# Designing a nanobody against a lettuce response regulator domain

The target is a response regulatory domain-containing protein from Lactuca (lettuce), possibly just one domain of the full protein.

Target sequence: MTRLRAVVVDDQRGQLMYASRMLRTSSFEVIAAVESGEAALDFLGLTGENDVKVDVDLILTDHDMTGISGYELLLELKKSELSNVPVVILSADANEERVKKCMDGGALMFLEKPLQAKDVANVYNAIVE

Starting nanobody: QVQLQESGGGLVQAGGSLRLSCKASGIILSLILTTWYRQAPGKERELVALIDPKGETETVDSVKGRFTISRDNVQNTVYLEMNNLKPEDTAVYYCNAADFEELENYWGQGTQVTVSS

Co-folded model of the target and the binder:
């Protein structure tokens, strides 16, 4: 099984820690775990300050963050060179309007916290198929 | 059948200590990610600590230095050692086992911890 390269974004350290460990324990390599959407854009070379290309297979982001939200991060990614990189939104609040908005914005999936073993498998399979 | 049984909860005064146990049958905890969560009334379940198959551990900032997670592979049991307990630690504590082979998350029934001032 090929390990995929993931960036995890969540402004709460405990949530970031758990999601990262779930991915690493299964089928992903977590190449960055960052605490803001802005830090994610910087790591990915999308802020103009860092021109290093980063190979990434998944961006897993919380929705409700200080600064830019997971939705806003999704939209920025879809306007960028990384528009084909899957983005998965992970949220404690999965109301229908929010889910539809994120899916219409191009998210691969919208998942409800806490991240489960089957969620990780579903994300992996959606990327490699 | 997979079962997780938490034990070791109870009533303790602030500053006291408890050790929680999560004993598993039907799965091998040294092969999976085991997590302690807690839930106070009217609040969402929150992560407390985790231990992965390699034995690497993490604890959340609010309990760092006070709580320690560990695993006994022979007894197939994960522990949560809780020291210097505070009233805000009052909650039902749950263990969770994330099984990536069976694609299941298993939960125990929980054990109540009550810290009085």
């Amino acid at each position: 099984m090929t390990r995929l390269r993931a960036v995890v974004v969540d402004d709460q350290r405990g949530q970031l820690m758990y999601a990262s460990r779930m991915l690493r324990t299964s089928s992903f390599e977590v190449i960055a775990a960052v605490e803001s959407g802005e830090a994610a854009l910087d790591f990915l070379g999308l802020t103009g300050e860092n021109d290093v290309k980063v190979d990434v297979d998944l961006i897993l982001t919380d929705h409700d963050m200080t600064g830019i939200s997971g939705y806003e991060l999704l939209l920025e990614l879809k306007k960028s060179e990384l528009s084909n990189v899957p983005v998965v939104i992970l949220s404690a609040d999965a109301n229908e309007e929010r889910v539809k908005k994120c899916m219409d914005g191009g998210a691969l999936m919208f998942l409800e916290k806490p991240l489960q073993a089957k969620d990780v498998a579903n994300v992996y399979n959606a990327i490699v198929e | 059948q997979v079962q997780l049984q938490e034990s070791g909860g109870g009533l303790v005064q602030a500053g006291g200590s408890l050790r929680l146990s999560c004993k598993a049958s039907g799965i091998i905890l040294s092969l999976i990610l085991t997590t302690w969560y807690r839930q106070a009334p009217g609040k969402e379940r929150e992560l407390v600590a985790l231990i992965d198959p390699k034995g690497e551990t993490e604890t959340v900032d609010s309990v760092k230095g006070r709580f320690t997670i560990s695993r006994d592979n022979v007894q197939n049991t994960v522990y949560l050692e809780m020291n210097n307990l505070k009233p805000e630690d009052t909650a039902v504590y749950y263990c969770n086992a994330a099984d990536f082979e069976e694609l299941e998350n298993y939960w125990g029934q929980g054990t109540q911890v009550t810290v009085s001032s």

The site is mostly helical. It takes in target residues R13, G14, M17, Y18, R21, M22 and T25, then A117, K118, V120 and A121, with S26, L115 and Q116 in loops. Numbering is sequential along each chain rather than by an antibody scheme.

Every interface here is a computer model, and every effect on binding is predicted from those models, not measured. Each round mutates the parent sequence, meaning the best binder design so far.

## Round 1

Q: What does E58D/E102R do in CDR2 and CDR3?

A: It gives a predicted gain and becomes the parent sequence. The shorter D58 keeps the salt bridge to target R21 and the contact with target M17, while binder D52 takes over packing against R21. Position 102 has no lasting target contact either way, and neither mutation can be credited alone.

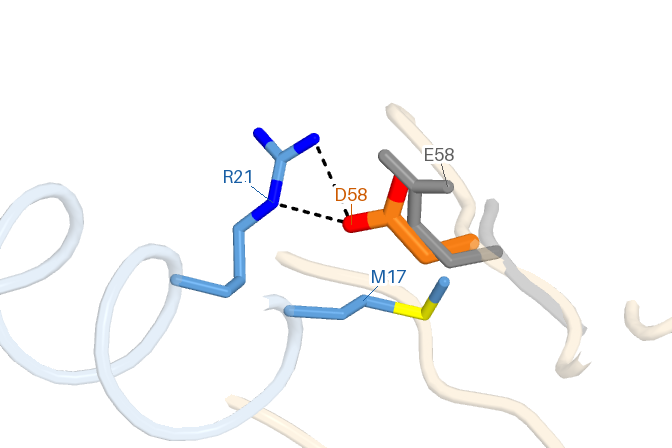
E58D beside target M17 and R21, with the old side chain gray, the new one orange and target residues blue. In every panel, a dashed line is a polar contact in that particular model; some don't hold up in repeat predictions, and the text doesn't count them.

## Round 2

Q: How does I28S/I32S/T35L in CDR1 fare?

A: This variant is expected to be a stronger binder and is carried forward. Leucine offers target Y18 a larger nonpolar surface than threonine did, which may help, although binder L50 loses Y18 and L47 loses target G14. Positions 28 and 32 make no consistent contact before or after, so their share is unknown.

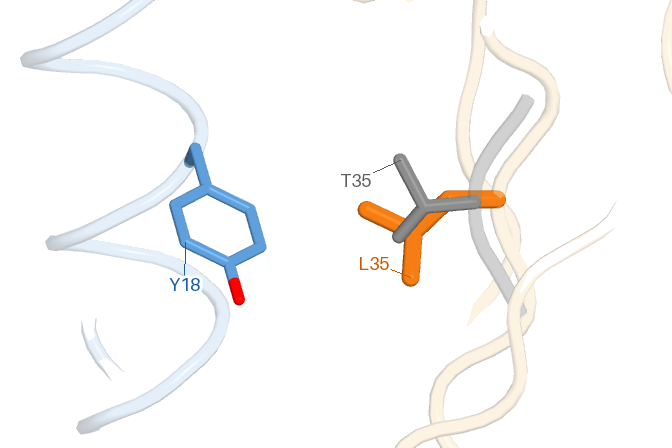
T35L next to target Y18.

## Round 3

Q: What follows from L103I/N105F in CDR3?

A: A large predicted loss follows, and the parent sequence stays. Binder L103 lay against target K118 and A121, while N105 met target Q116 and hydrogen-bonded to the A117 backbone. The variant cannot be placed reliably on the target. Phenylalanine's side chain cannot form that bond, but isoleucine's different branching could also matter.

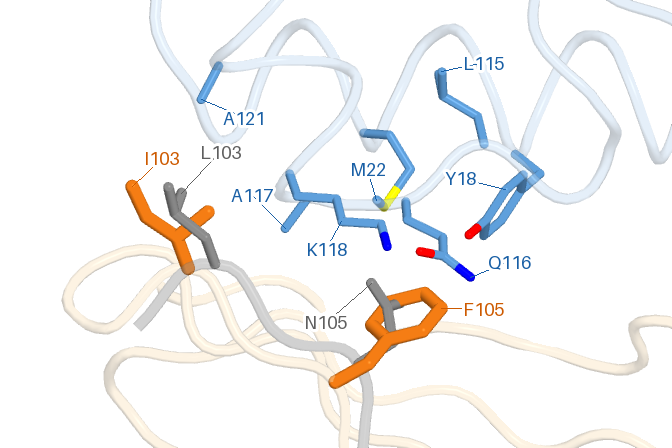
L103I/N105F with target Y18, M22 and the stretch from L115 to A121.

## Round 4

Q: What about T59M/D99M, in CDR2 and CDR3?

A: The pair is expected to make a weaker binder and is dropped. Old and new side chains only graze the target, at M17 and A117 respectively, so the methionines add grease without finding a partner. Binder L103 also loses target A121.

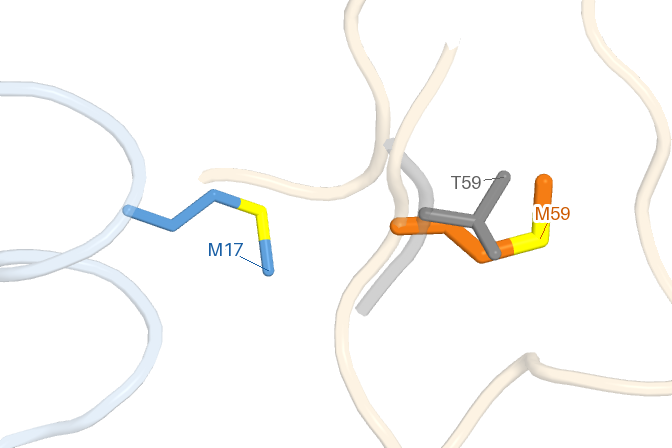
T59M near target M17.

## Round 5

Q: What does N105H do in CDR3?

A: It brings a predicted gain and joins the parent sequence. Histidine retains the contact with target Q116 and the hydrogen bond to the A117 backbone, and its ring also reaches target M22. Binder L103 picks up A117, while A98 gives up M22. The benefit probably comes from adding packing while keeping a hydrogen-bond donor.

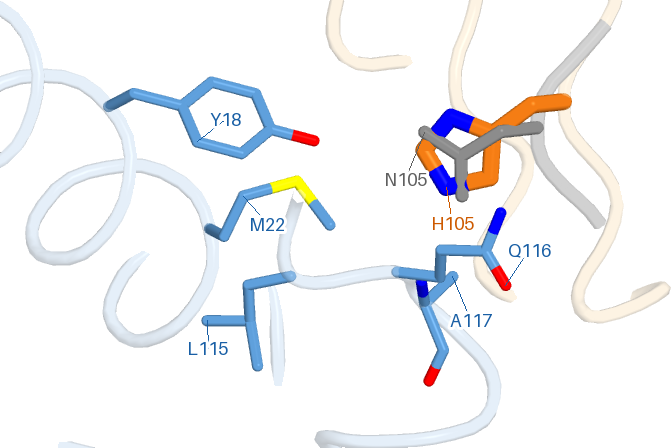
N105H among target Y18, M22, L115, Q116 and A117.

## Round 6

Q: Does D99E in CDR3 make a difference?

A: Predicted binding is about the same, and D99 stays. Either acid merely brushes target A117. Elsewhere, binder A98 regains target M22 and D52 loses its packing against target R21.

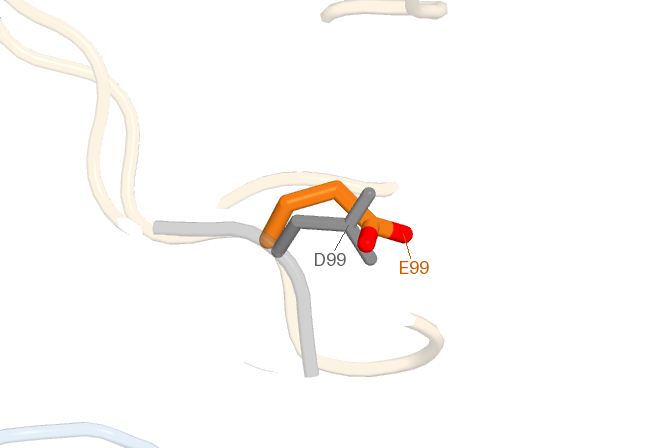
D99E, with no target residue near enough to draw.

## Round 7

Q: How does P53T/L103N, in CDR2 and CDR3, turn out?

A: The result is a predicted loss, so it is set aside. Proline rested against target T25, which threonine hardly reaches. Asparagine keeps target A117 and K118 but loses A121. Both mutations replace nonpolar packing with a polar group, and either could be responsible.

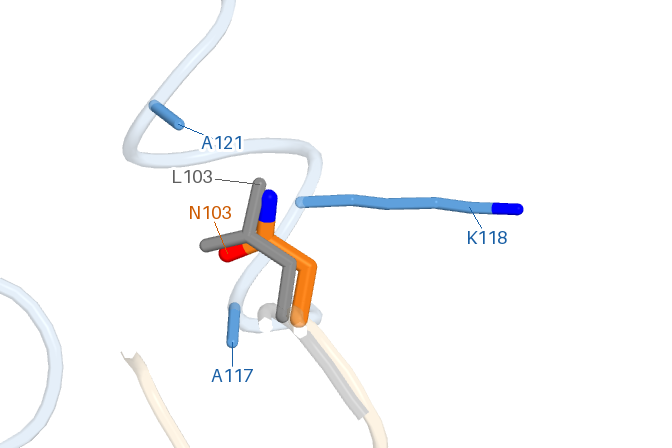
L103N beside target A117, K118 and A121.

## Round 8

Q: What happens with F100L in CDR3?

A: A weaker binder is expected, and F100 is kept. The phenyl ring spans target M22, T25, S26 and A117, whereas leucine only skims T25 and A117. Binder L103 also loses target A121 and H105 loses M22, though D52 gains T25. The ring seems both to fill this patch and to support its CDR3 neighbours.

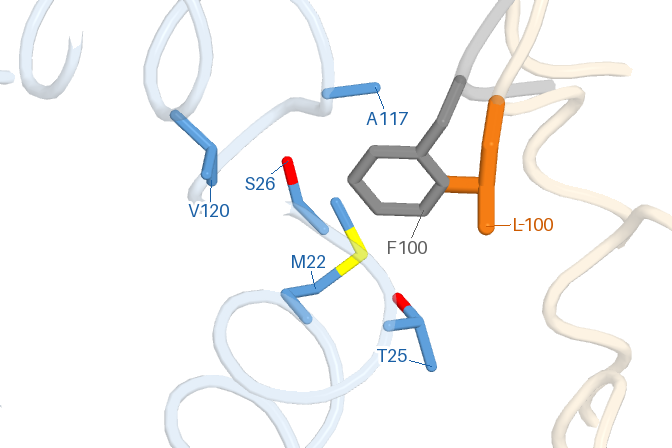
F100L with target M22, T25, S26, A117 and V120.

## Round 9

Q: What is the effect of D58Y in CDR2?

A: Little changes in predicted binding, so D58 remains. Tyrosine gives up the salt bridge to target R21 but lies against target G14 as well as M17. Binder D52 and E56 form salt bridges to target R24, and E56 trades its R21 bridge for a backbone hydrogen bond. These new contacts may offset the losses.

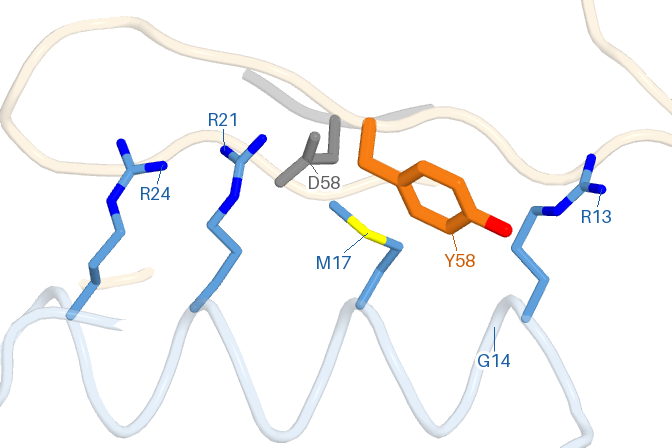
D58Y with target R13, G14, M17, R21 and R24.

## Round 10

Q: How does L33I/T59H/H105Y, spread over all three CDRs, perform?

A: It is expected to be a weaker binder and is not adopted. I33 keeps target R21 and M22 and adds T25, while position 59 still only grazes target M17. Y105 shifts to target P114, losing M22, Q116 and the A117 backbone bond, and binder L103 loses target A121. The tyrosine is the likeliest cause, though it is not tested alone.

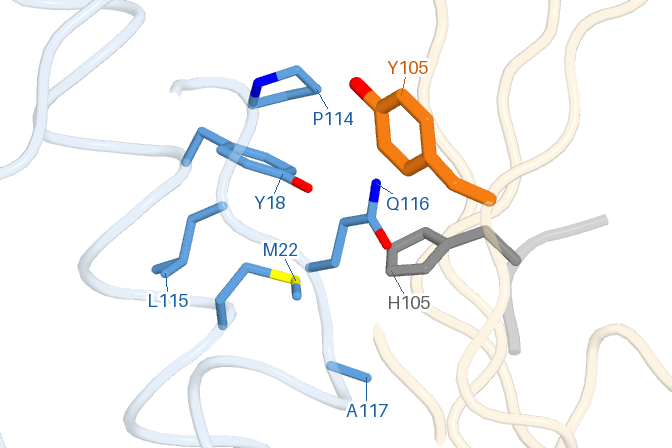
H105Y with target Y18, M22 and P114 through A117.

## Round 11

Q: What does D52L do in CDR2?

A: It causes a large predicted loss, leaving the parent sequence in place. Aspartate both lay against target R21 and formed a salt bridge with it. With leucine, no dependable binding pose emerges. A nonpolar side chain cannot balance arginine's charge, which suggests that this pairing anchors the loop.

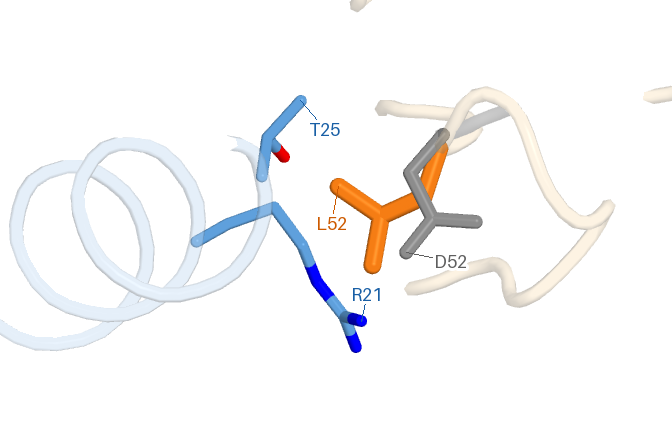
D52L, overlaid on the earlier design's pose, near target R21 and T25.

## Round 12

Q: And D52E at the same position?

A: No real change is predicted, so D52 is retained. The longer acid bridges both target R21 and R24. Binder E56 switches its bridge from R21 to R24, and D58 settles against R21. Taken with round 11, this suggests that charge matters more than length at position 52.

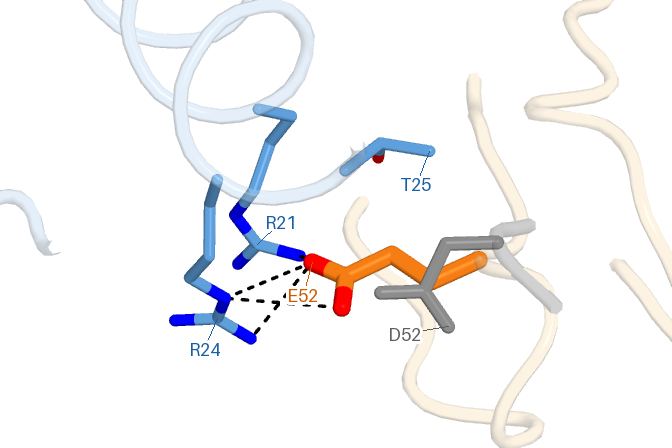
D52E beside target R21, R24 and T25.

## Round 13

Q: What comes of E56Q in CDR2?

A: Predicted binding stays level, and the parent sequence is unchanged. A hydrogen bond to target R21 replaces the salt bridge, and binder L47 gains target Y18. This charge appears dispensable, perhaps because binder D52 and D58 still pair with R21.

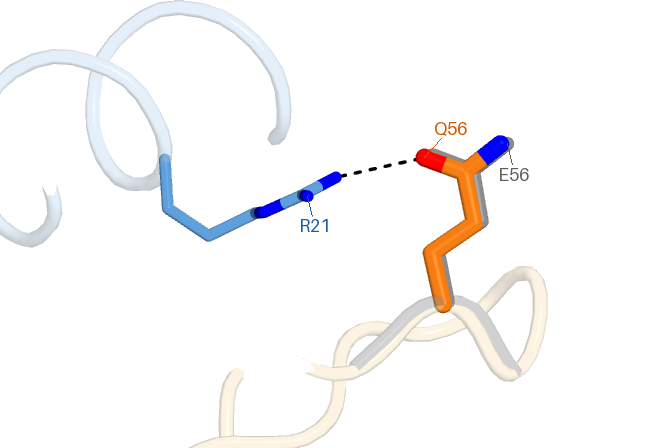
E56Q next to target R21.

## Round 14

Q: How does L35I in CDR1 compare?

A: The two are expected to bind about equally, and L35 stays. Both side chains sit against target Y18, which binder L47 now touches too. The aromatic ring seems to accept either aliphatic shape.

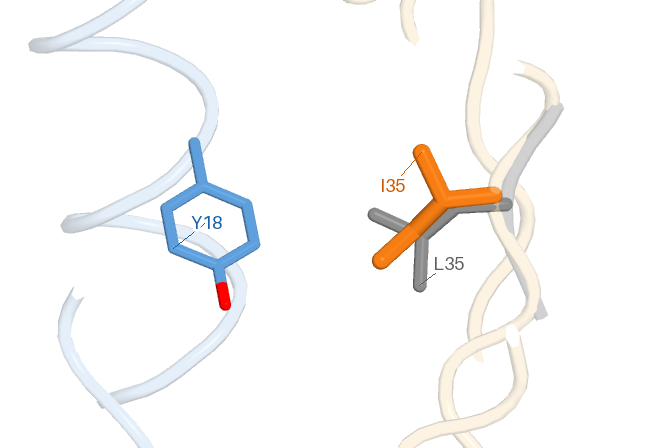
L35I next to target Y18.

## Round 15

Q: What results from P53I/T59R/L103A in CDR2 and CDR3?

A: The predicted loss is large, and the variant is discarded. I53 largely loses proline's contact with target T25, and R59 remains marginal at target M17. The small A103 keeps target K118 but loses A117 and A121. Binder K64 also comes close to target R13, a like charge. Lost packing and repulsion may both contribute.

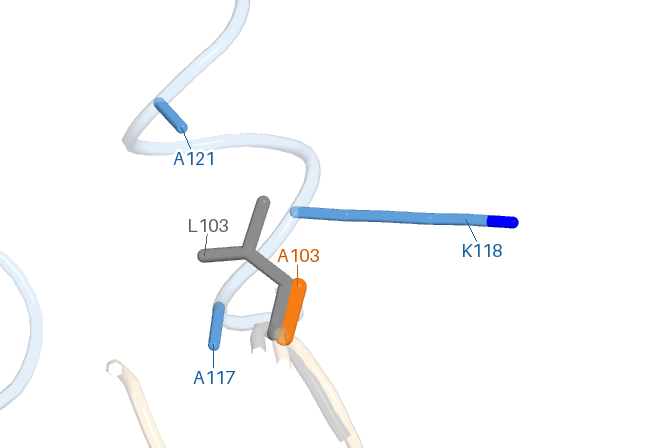
L103A beside target A117, K118 and A121.

## Round 16

Q: Does T57I in CDR2 matter?

A: It is predicted to be roughly neutral and is not kept. Threonine and isoleucine both make only glancing contact with target R21, so the added nonpolar surface has little to work with.

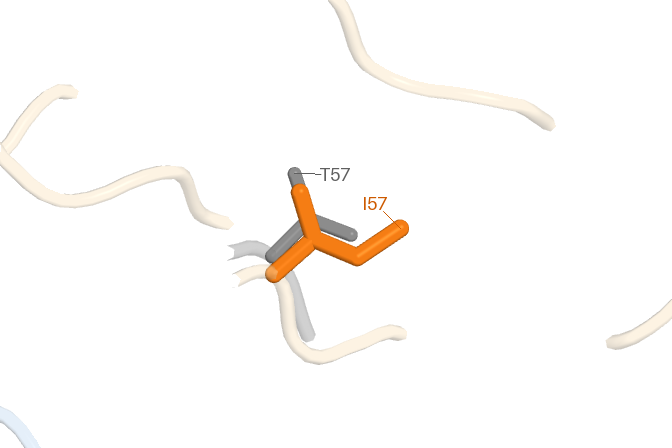
T57I, with no target residue within drawing range.

## Round 17

Q: What does E56D/F100N do in CDR2 and CDR3?

A: It yields a predicted loss, and the parent sequence stands. D56 preserves the salt bridge to target R21. N100 touches target T25 and hydrogen-bonds to its backbone, but loses target M22, S26 and A117. Given round 8, removing the ring is the more likely cause.

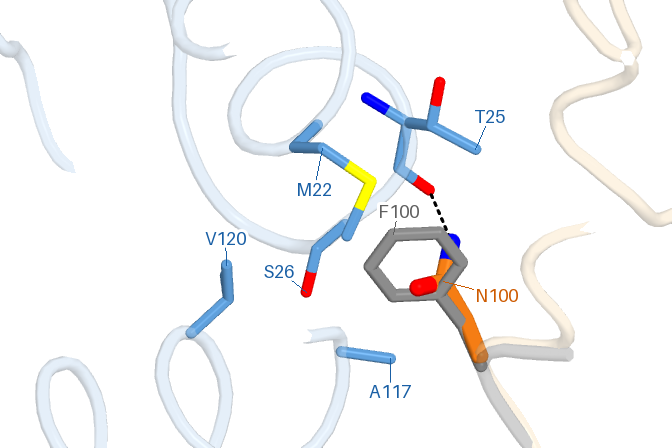
F100N with target M22, T25, S26, A117 and V120.

## The final design

The best design carries I28S/I32S/T35L/E58D/E102R/N105H, from rounds 1, 2 and 5. It is expected to be a much stronger binder than the starting nanobody, and its interface is modelled with confidence.

Final sequence: QVQLQESGGGLVQAGGSLRLSCKASGISLSLSLTLWYRQAPGKERELVALIDPKGETDTVDSVKGRFTISRDNVQNTVYLEMNNLKPEDTAVYYCNAADFERLEHYWGQGTQVTVSS

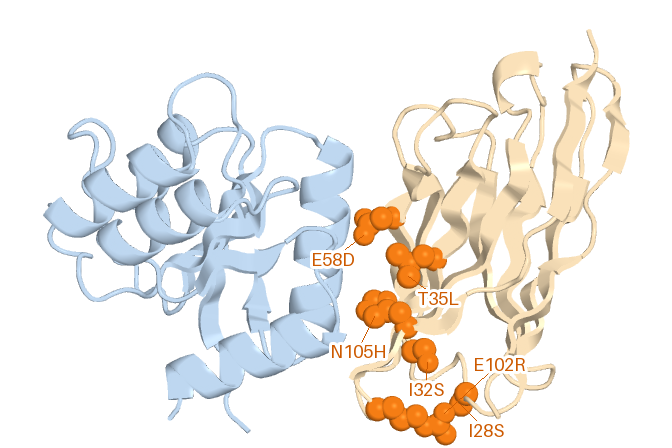
The final complex, with the target pale blue, the binder pale orange and the side chains that differ from the start as orange spheres.

## What this target wants from a binder

The predictions favor an acidic CDR2 around target R21. Binder position 52 needs an acid, either aspartate or glutamate, whereas 56 tolerates glutamine and 58 tolerates tyrosine. In the final model, binder framework residues V60 and D61 extend the interface to target M17 and R13.

Beside this charged patch, the predictions favor nonpolar packing: leucine or isoleucine at binder position 35 against target Y18, and phenylalanine at 100 across target M22, T25, S26 and A117. Binder L103, against target A117, K118 and A121, and P53, against target T25, look worth keeping, although both were changed only in combinations. At binder position 105, histidine is favored, packing against target M22 while bonding to the A117 backbone.

The changes to avoid are a nonpolar residue at 52, a smaller side chain at 100 and, less certainly, phenylalanine or tyrosine at 105. Binder positions 57, 59 and 99 sit at the fringe, and no mutation tried there comes with a predicted gain.